# Fitting a nanobody to the strands of beta-hydroxyacyl-ACP dehydratase

A protein surface built from β-strands poses a problem of mixed chemistry. On beta-hydroxyacyl-ACP dehydratase from Acetobacteraceae, the site considered here set small nonpolar side chains, mostly alanine and valine, beside glutamines, arginines and a lysine. A binder had to cover the nonpolar surface without leaving the polar groups short of partners.

The binder was a nanobody (VHH). All structures and binding outcomes below came from computation, and none was measured.

Target sequence: MAALFSAQGRFTIPPTHPAFAGHFPGQPMLPGVVLLDLIQAEADLAAHGLLLTGIAQVKFLRPVRPGEVVTFALAEQAGRRLAIVAATQAGPVLRGQLLLGDRPRP

Starting nanobody: QVQLVESGGGLVQSGDSLRLSCTASGRSGISFYYGWYRQAPGKRRELVADITDDGDTYYADSVKGRFTISRDNTKDTVYLQMNSLKPEDTAVYYCNALSEFDVKAYWGKGTQVTVSS

Computed backbone of the complex, before any changes:
């Protein structure tokens, strides 16, 4: 039986993150896919031999702005799905189910 | 602040049914996810079934077609209907919840299910 992955953590969105320049002048916000990538990196999926292969269902509930602290939790579910929730001080920003795969090795 | 309490476990015979319940105390409707996990002696904890607040469900292959997960948000309760039980289903069953509001996973203390042949 496969081992189940879980993680939780937090990180600060650098106000200088390059993604803000393209999203959007005058109203900077973090693109949802960038948020998912940052969470994946902070949870260190790669160290567990895992990667995200897709999205089953995701709702972005609130924008994430420069300098905000994101708190997140991840739990592996049935069918190689990864439950994800995240919030800032302003409230929930993300919930959903992502798809997991094993990292390929050369 | 939030506590999960499982109930409904017991000793049954192969082929019998059981219904497990897990009630969340604390904030009503806080959980995006509920899941049922189980751990047999000498084995790692495994996912059995889960359900989202939209009612989407997923099952481990070993229980698919026999077990049904459901939730009643008015009672902050998740259920696991377990039909056609097998000795291989013998385990401690744990309830799990994941909340986007306090960004936290909650676990119950577990309820024992024993299926005799």
């Amino acid at each position: 039986m496969a081992a189940l992955f879980s993680a939780q953590g937090r990180f600060t969105i650098p106000p200088t993150h390059p993604a803000f320049a393209g999203h959007f002048p005058g109203q900077p916000m973090l693109p949802g896919v960038v948020l998912l990538d940052l969470i994946q990196a902070e949870a260190d999926l790669a160290a567990h031999g895992l990667l995200l292969t897709g999205i089953a269902q995701v709702k972005f509930l609130r924008p994430v702005r420069p300098g905000e602290v994101v708190t997140f939790a991840l739990a592996e579910q049935a069918g190689r799905r990864l439950a994800i929730v995240a919030a800032t001080q302003a409230g929930p920003v993300l919930r959903g189910q992502l798809l997991l795969g094993d990292r390929p090795r050369p | 602040q939030v506590q999960l309490v499982e109930s409904g476990g017991g000793l049954v015979q192969s082929g019998d049914s059981l219904r497990l319940s897990c009630t969340a105390s604390g904030r009503s409707g806080i959980s995006f996810y509920y899941g049922w996990y189980r751990q047999a002696p000498g084995k790692r904890r495994e996912l059995v079934a889960d359900i989202t607040d939209d009612g989407d469900t997923y099952y481990a292959d070993s229980v698919k077609g026999r077990f049904t997960i459901s939730r009643d948000n008015t009672k902050d309760t998740v259920y696991l209907q377990m039909n056609s039980l097998k000795p291989e289903d013998t385990a401690v069953y744990y309830c799990n919840a994941l909340s986007e509001f306090d960004v936290k996973a909650y676990w119950g203390k577990g309820t024992q299910v024993t299926v005799s042949s």

Residues are numbered sequentially along each chain, without an antibody numbering scheme. In the starting model, the binder's CDR3 lay across the nonpolar patch around target V85, while the CDR2 aspartates D50, D53 and D54 paired with target R81, R95 and K59, respectively. In each round, a script made one replacement in the incumbent, the best design up to that point.

## 1. Y58N

Replacing the binder's CDR2 tyrosine with asparagine left predicted binding essentially unchanged. The ring had rested against target A78 and R81, whereas the shorter amide only grazed A78. That packing apparently contributed little, and the starting design remained the incumbent.

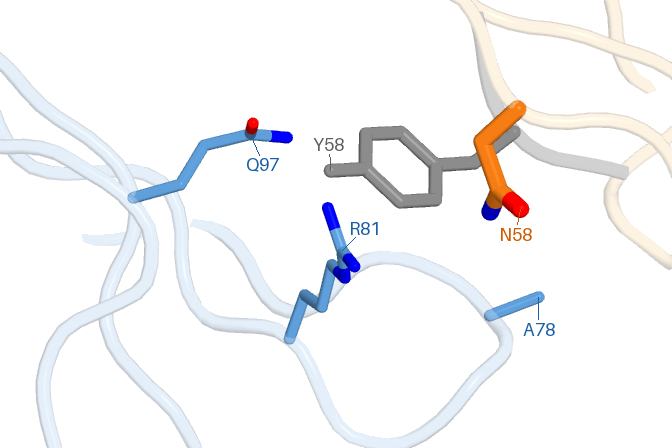
Y58N beside target A78, R81 and Q97, with the old side chain in gray, the new one in orange and target residues in blue. Only one of the repeated predictions is pictured each time, with dashes for its possible hydrogen bonds; the text follows the consensus of the predictions, so the two can differ.

## 2. S99T

S99T, in CDR3, was strongly disfavored by the calculation. Serine had made only glancing contact with target V85, and the threonine variant had no reliable docked position. So slight a contact did not explain the loss, although the loop may have had little room for a larger side chain. Serine was kept.

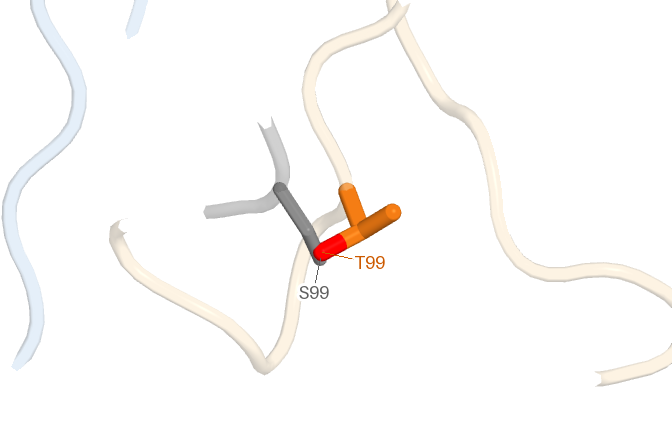
S99T, with no target residue near enough to be drawn.

## 3. V103P

With proline in place of CDR3 V103, predicted binding improved. Valine had lain against target T71, F72, A73, V85 and A87. Proline covered much the same patch, exchanging A73 for A86. Elsewhere, binder Y58 gained a hydrogen bond to target R81, and the backbone of binder A105 gained one to target Q8.

Proline offers a compact nonpolar surface and restricts the backbone, so it may have held the loop in a shape suited to these strands. This variant became the incumbent.

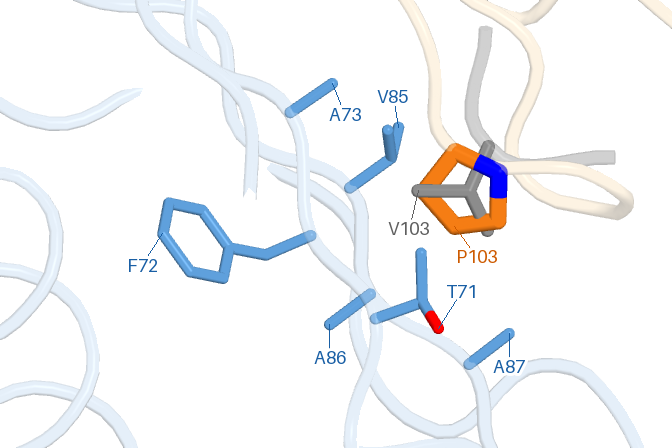
V103P with target T71, F72, A73, V85, A86 and A87.

## 4. E100A

The CDR3 replacement E100A underperformed the incumbent by a wide margin in silico. Glutamate had packed against target V85, P92 and R95 and formed a salt bridge with R95. With alanine, the complex could not be modelled with confidence. This version of the binder seemed to rely on glutamate's reach or charge, and E100 stayed.

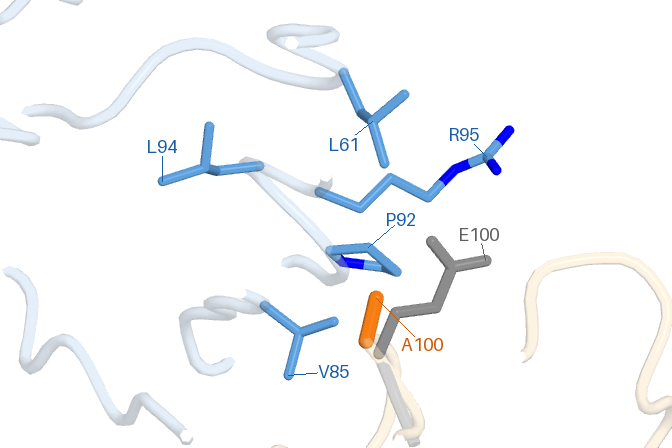
E100A with target L61, V85, P92, L94 and R95.

## 5. G29S

G29S, in CDR1, made no appreciable difference to predicted binding. Neither glycine nor serine kept steady contact with the target, so the added hydroxyl had no evident partner there. The incumbent stood.

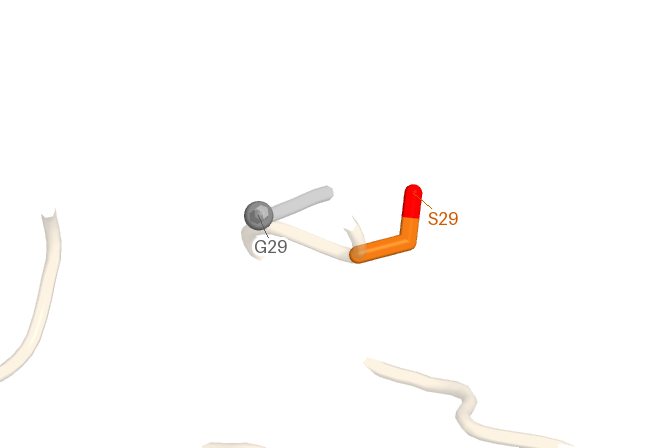
G29S, with no target residue within drawing range.

## 6. Y33H

Predicted binding fell sharply when CDR1 Y33 became histidine. In the incumbent, tyrosine packed against target Q77 and A83, but the variant found no dependable binding orientation. Histidine is smaller and more polar, and it probably could not fill the same space over the strands. Tyrosine was retained.

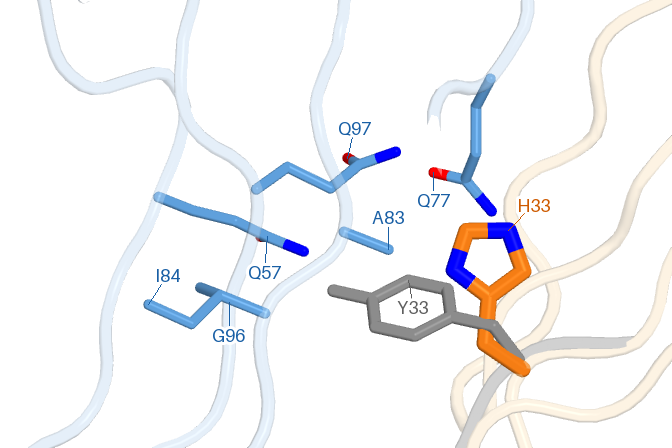
Y33H, with the variant laid onto the earlier design's pose, near target Q57, Q77, A83, I84, G96 and Q97.

## 7. L98F

The calculation heavily disfavored L98F in CDR3. Leucine had sat on target A73, A75, A83 and V85, and with phenylalanine the placement of the binder became uncertain. Both side chains are hydrophobic, which suggested a problem of shape: a broad, rigid ring may not have fitted where the binder lay close over these small residues. The replacement was discarded.

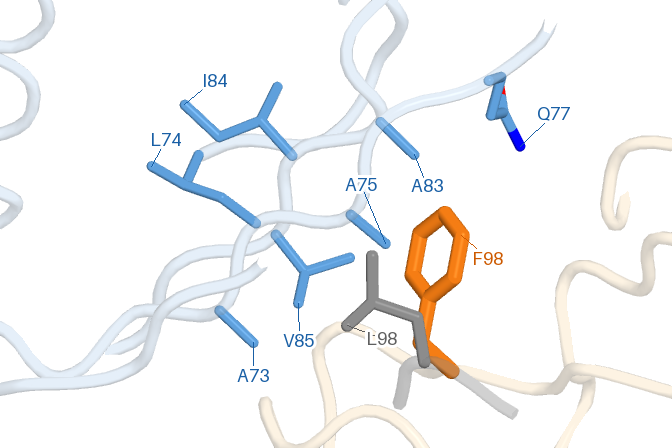
L98F among target A73, L74, A75, Q77, A83, I84 and V85.

## 8. E100R

Reversing the charge with E100R greatly reduced predicted binding. Glutamate's packing on target V85, P92 and R95, along with its salt bridge, gave way to a model with no trustworthy pose. A bulky positive side chain beside target R95 plausibly brought both repulsion and crowding. The incumbent was unchanged.

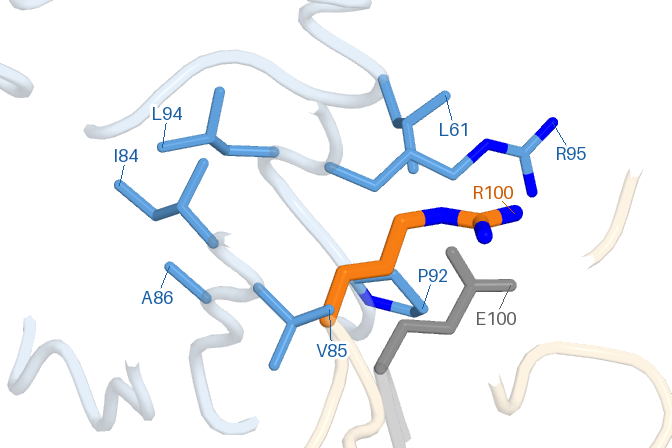
E100R, with the variant superimposed on the earlier design's pose, near target L61, I84, V85, A86, P92, L94 and R95.

## 9. E100G

E100G also underperformed in silico, though less severely. Glycine lost the salt bridge to target R95 and merely brushed target A86, A87 and P92, while the hydrogen bond from the backbone of binder A105 to target Q8 disappeared. Removing the side chain probably cost packing and loosened the loop. The contacts did not explain why glycine fared better than alanine had. Glutamate again stayed.

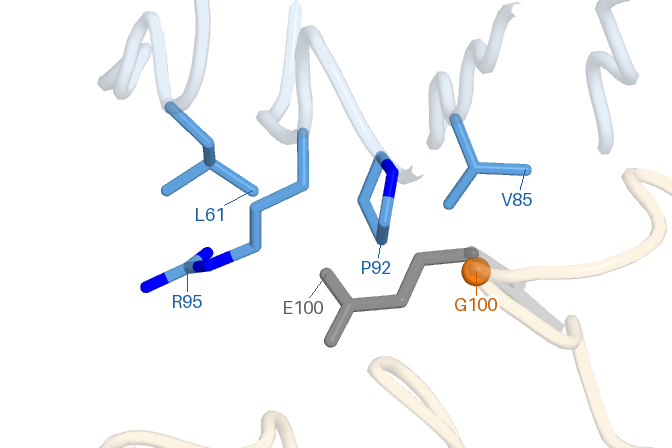
E100G with target L61, V85, P92 and R95.

## 10. A105Q

A105Q, toward the end of CDR3, was favored by the calculation. Alanine had bonded to target Q8 through its backbone, whereas glutamine lightly touched target S6, Q8 and A75. A longer, neutral polar side chain may have suited this partly polar edge, but such light contacts did not clearly account for the gain. The new incumbent carried both V103P and A105Q.

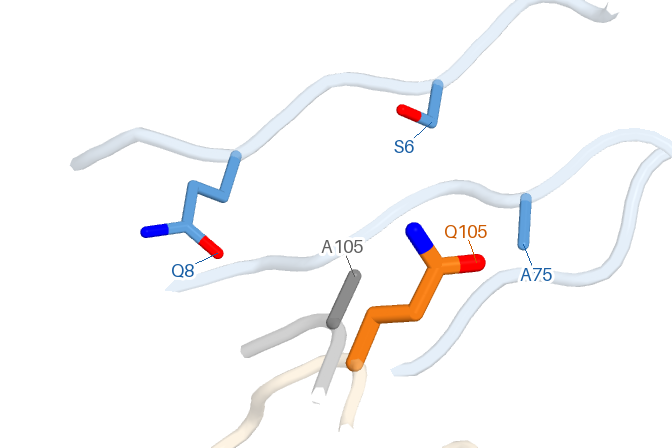
A105Q beside target S6, Q8 and A75.

## 11. P103R

Exchanging the new proline for arginine, P103R, brought a large drop in predicted binding. Arginine kept proline's packing partners, added target A73 and formed a hydrogen bond to target T71. However, binder E100 no longer packed against target R95, and binder F101 lost target P92.

The local gains thus came with losses along the loop. A long, charged residue probably suited this mostly nonpolar patch poorly and gave up proline's restraint on the backbone. P103 was kept.

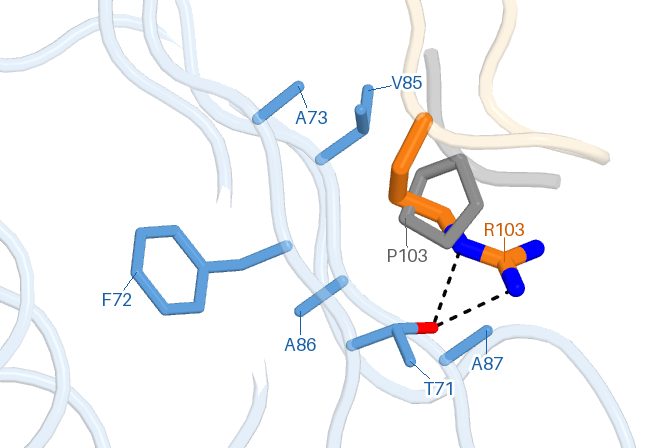
P103R with target T71, F72, A73, V85, A86 and A87.

## 12. S99R

S99R fell far short of the incumbent in silico. Like serine, arginine only skimmed target V85, and the contact changes appeared in CDR2. Binder D54 gained a hydrogen bond to target Q57 and binder Y58 gained packing on target A78, while binder D50 lost its hydrogen bond to the A78 backbone.

These exchanges hardly explained so large a loss. Taken with S99T, the result suggested that a small residue here supported the loop's shape, and serine remained.

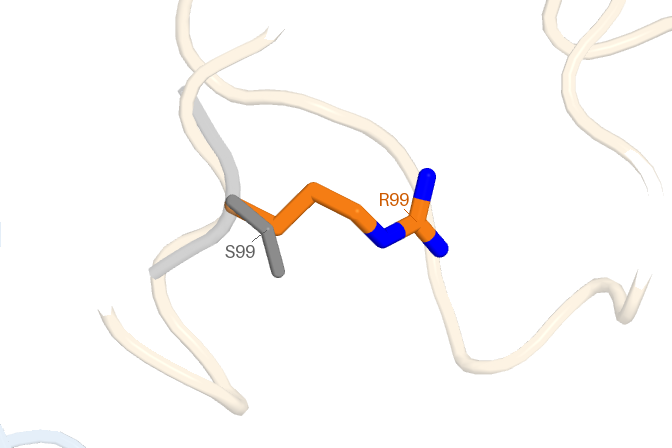
S99R, with no target residue close enough to appear.

## 13. D54E

Predicted binding was about the same after D54E in CDR2. Either acid formed a salt bridge with target K59, whose flexible side chain could presumably accommodate the extra methylene. Binder Q105 gained a hydrogen bond to target S6 without evident benefit, and the replacement was not carried forward.

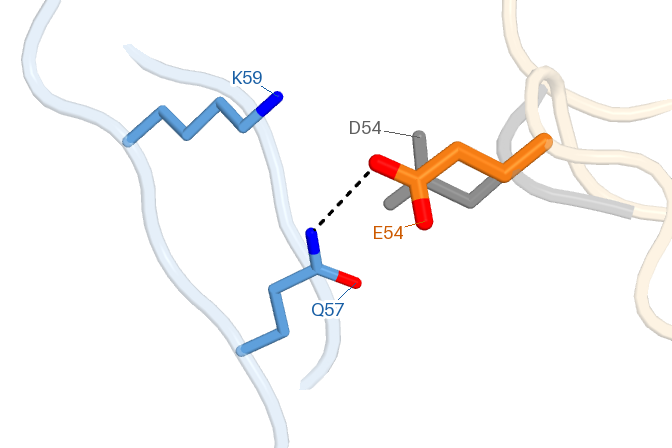
D54E beside target Q57 and K59.

## 14. E100A

Made again, now in the design containing Q105, E100A improved predicted binding. Alanine gave up the salt bridge and packing with target R95 but still lay against target V85 and P92. Binder S31 now packed on R95, binder Y33 reached V85, and binder D54 formed a hydrogen bond to target Q57.

The smaller residue may have let CDR1 settle closer to the strands. Only A105Q distinguished this background from that of round 4, so the computed effect at position 100 depended on position 105, although the contacts did not reveal how. The variant became the incumbent.

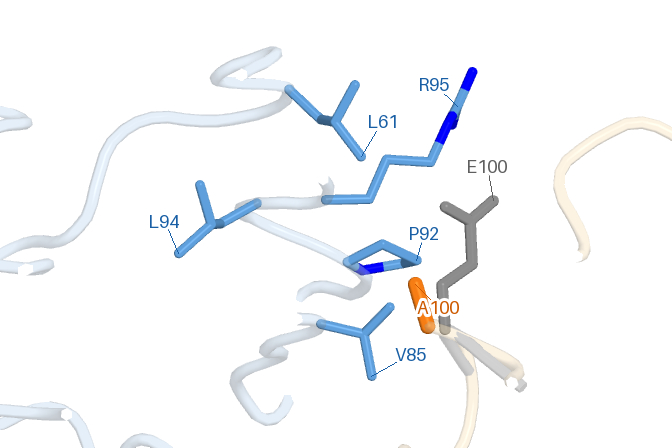
E100A in the Q105 background, with target L61, V85, P92, L94 and R95.

## 15. S28T

The CDR1 replacement S28T reduced predicted binding. Neither residue held steady contact with the target, yet binder S31 lost its packing on target R95, binder A100 left target P92, and the hydrogen bond from binder D54 to target Q57 vanished. Threonine's branching may have altered CDR1 and shifted the binder indirectly. Serine was retained.

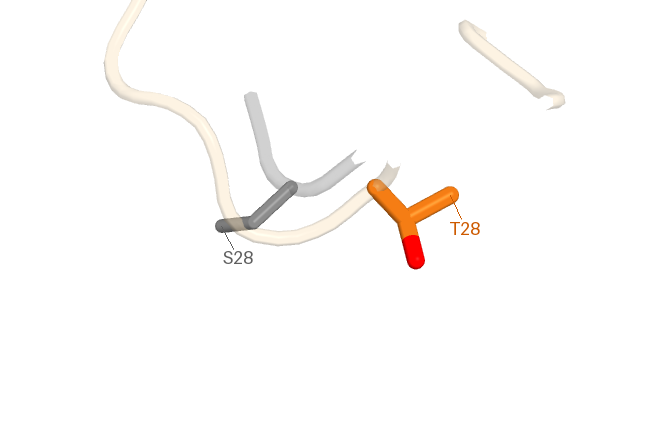
S28T, with the old binder laid onto the new pose and no target residue near enough to be drawn.

## 16. L98V

L98V performed about as well as the incumbent in silico. Leucine had packed on target A83 and V85, and valine kept only V85. Binder Y33 moved its packing from V85 to target Q97. In the framework, binder Y37 gained a hydrogen bond to the backbone of target E76, and binder L47 gained contact with target L4. These adjustments may have offset the smaller side chain, but with no clear advantage for valine, leucine stayed.

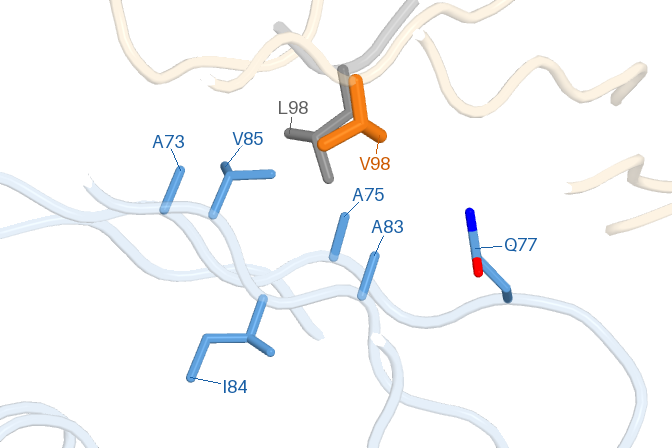
L98V among target A73, A75, Q77, A83, I84 and V85.

## The resulting design

The best design came from round 14 and combined V103P, A105Q and E100A. It far outperformed the starting nanobody in silico, and its interface was modelled with confidence.

Its sequence: QVQLVESGGGLVQSGDSLRLSCTASGRSGISFYYGWYRQAPGKRRELVADITDDGDTYYADSVKGRFTISRDNTKDTVYLQMNSLKPEDTAVYYCNALSAFDPKQYWGKGTQVTVSS

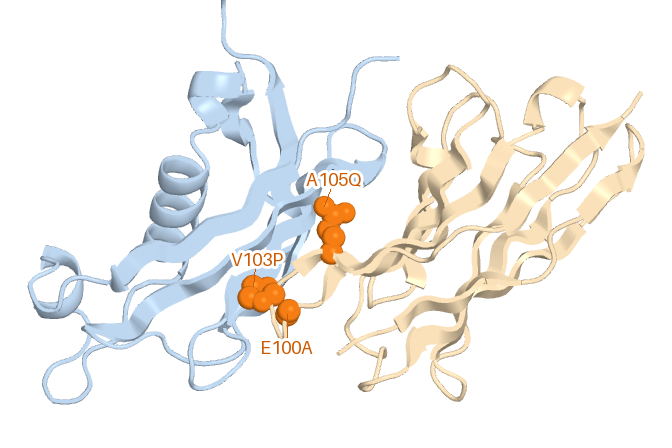
The whole final complex, with the target in pale blue, the binder in pale orange and side chains that differ from the start as orange spheres.

## What this target wants from a binder

The predictions favored compact nonpolar side chains over the patch around target V85: leucine or valine at binder position 98, proline at 103, and alanine at 100 once glutamine occupied 105, beside target A75. Binder F101 extended this cover to target P92. At binder position 33 they favored tyrosine over histidine, and in the best model its ring lay on target A83, V85, R95 and G96 while bonding to the G96 backbone.

Acidic CDR2 residues met the basic rim, with binder D50 pairing with target R81, D53 with K59 and R95, and D54 with K59. Of these, only position 54 was varied, and it accepted either acid. Binder positions 29 and 58 also tolerated the replacements tried.

The calculations disfavored an aromatic ring at binder position 98, arginine at 99, 100 or 103, glycine at 100, and threonine in place of serine at 28 or 99, even though those serines had little or no contact with the target. They also gave reason to retest a rejected replacement after a nearby residue has changed, since E100A was favored only alongside Q105.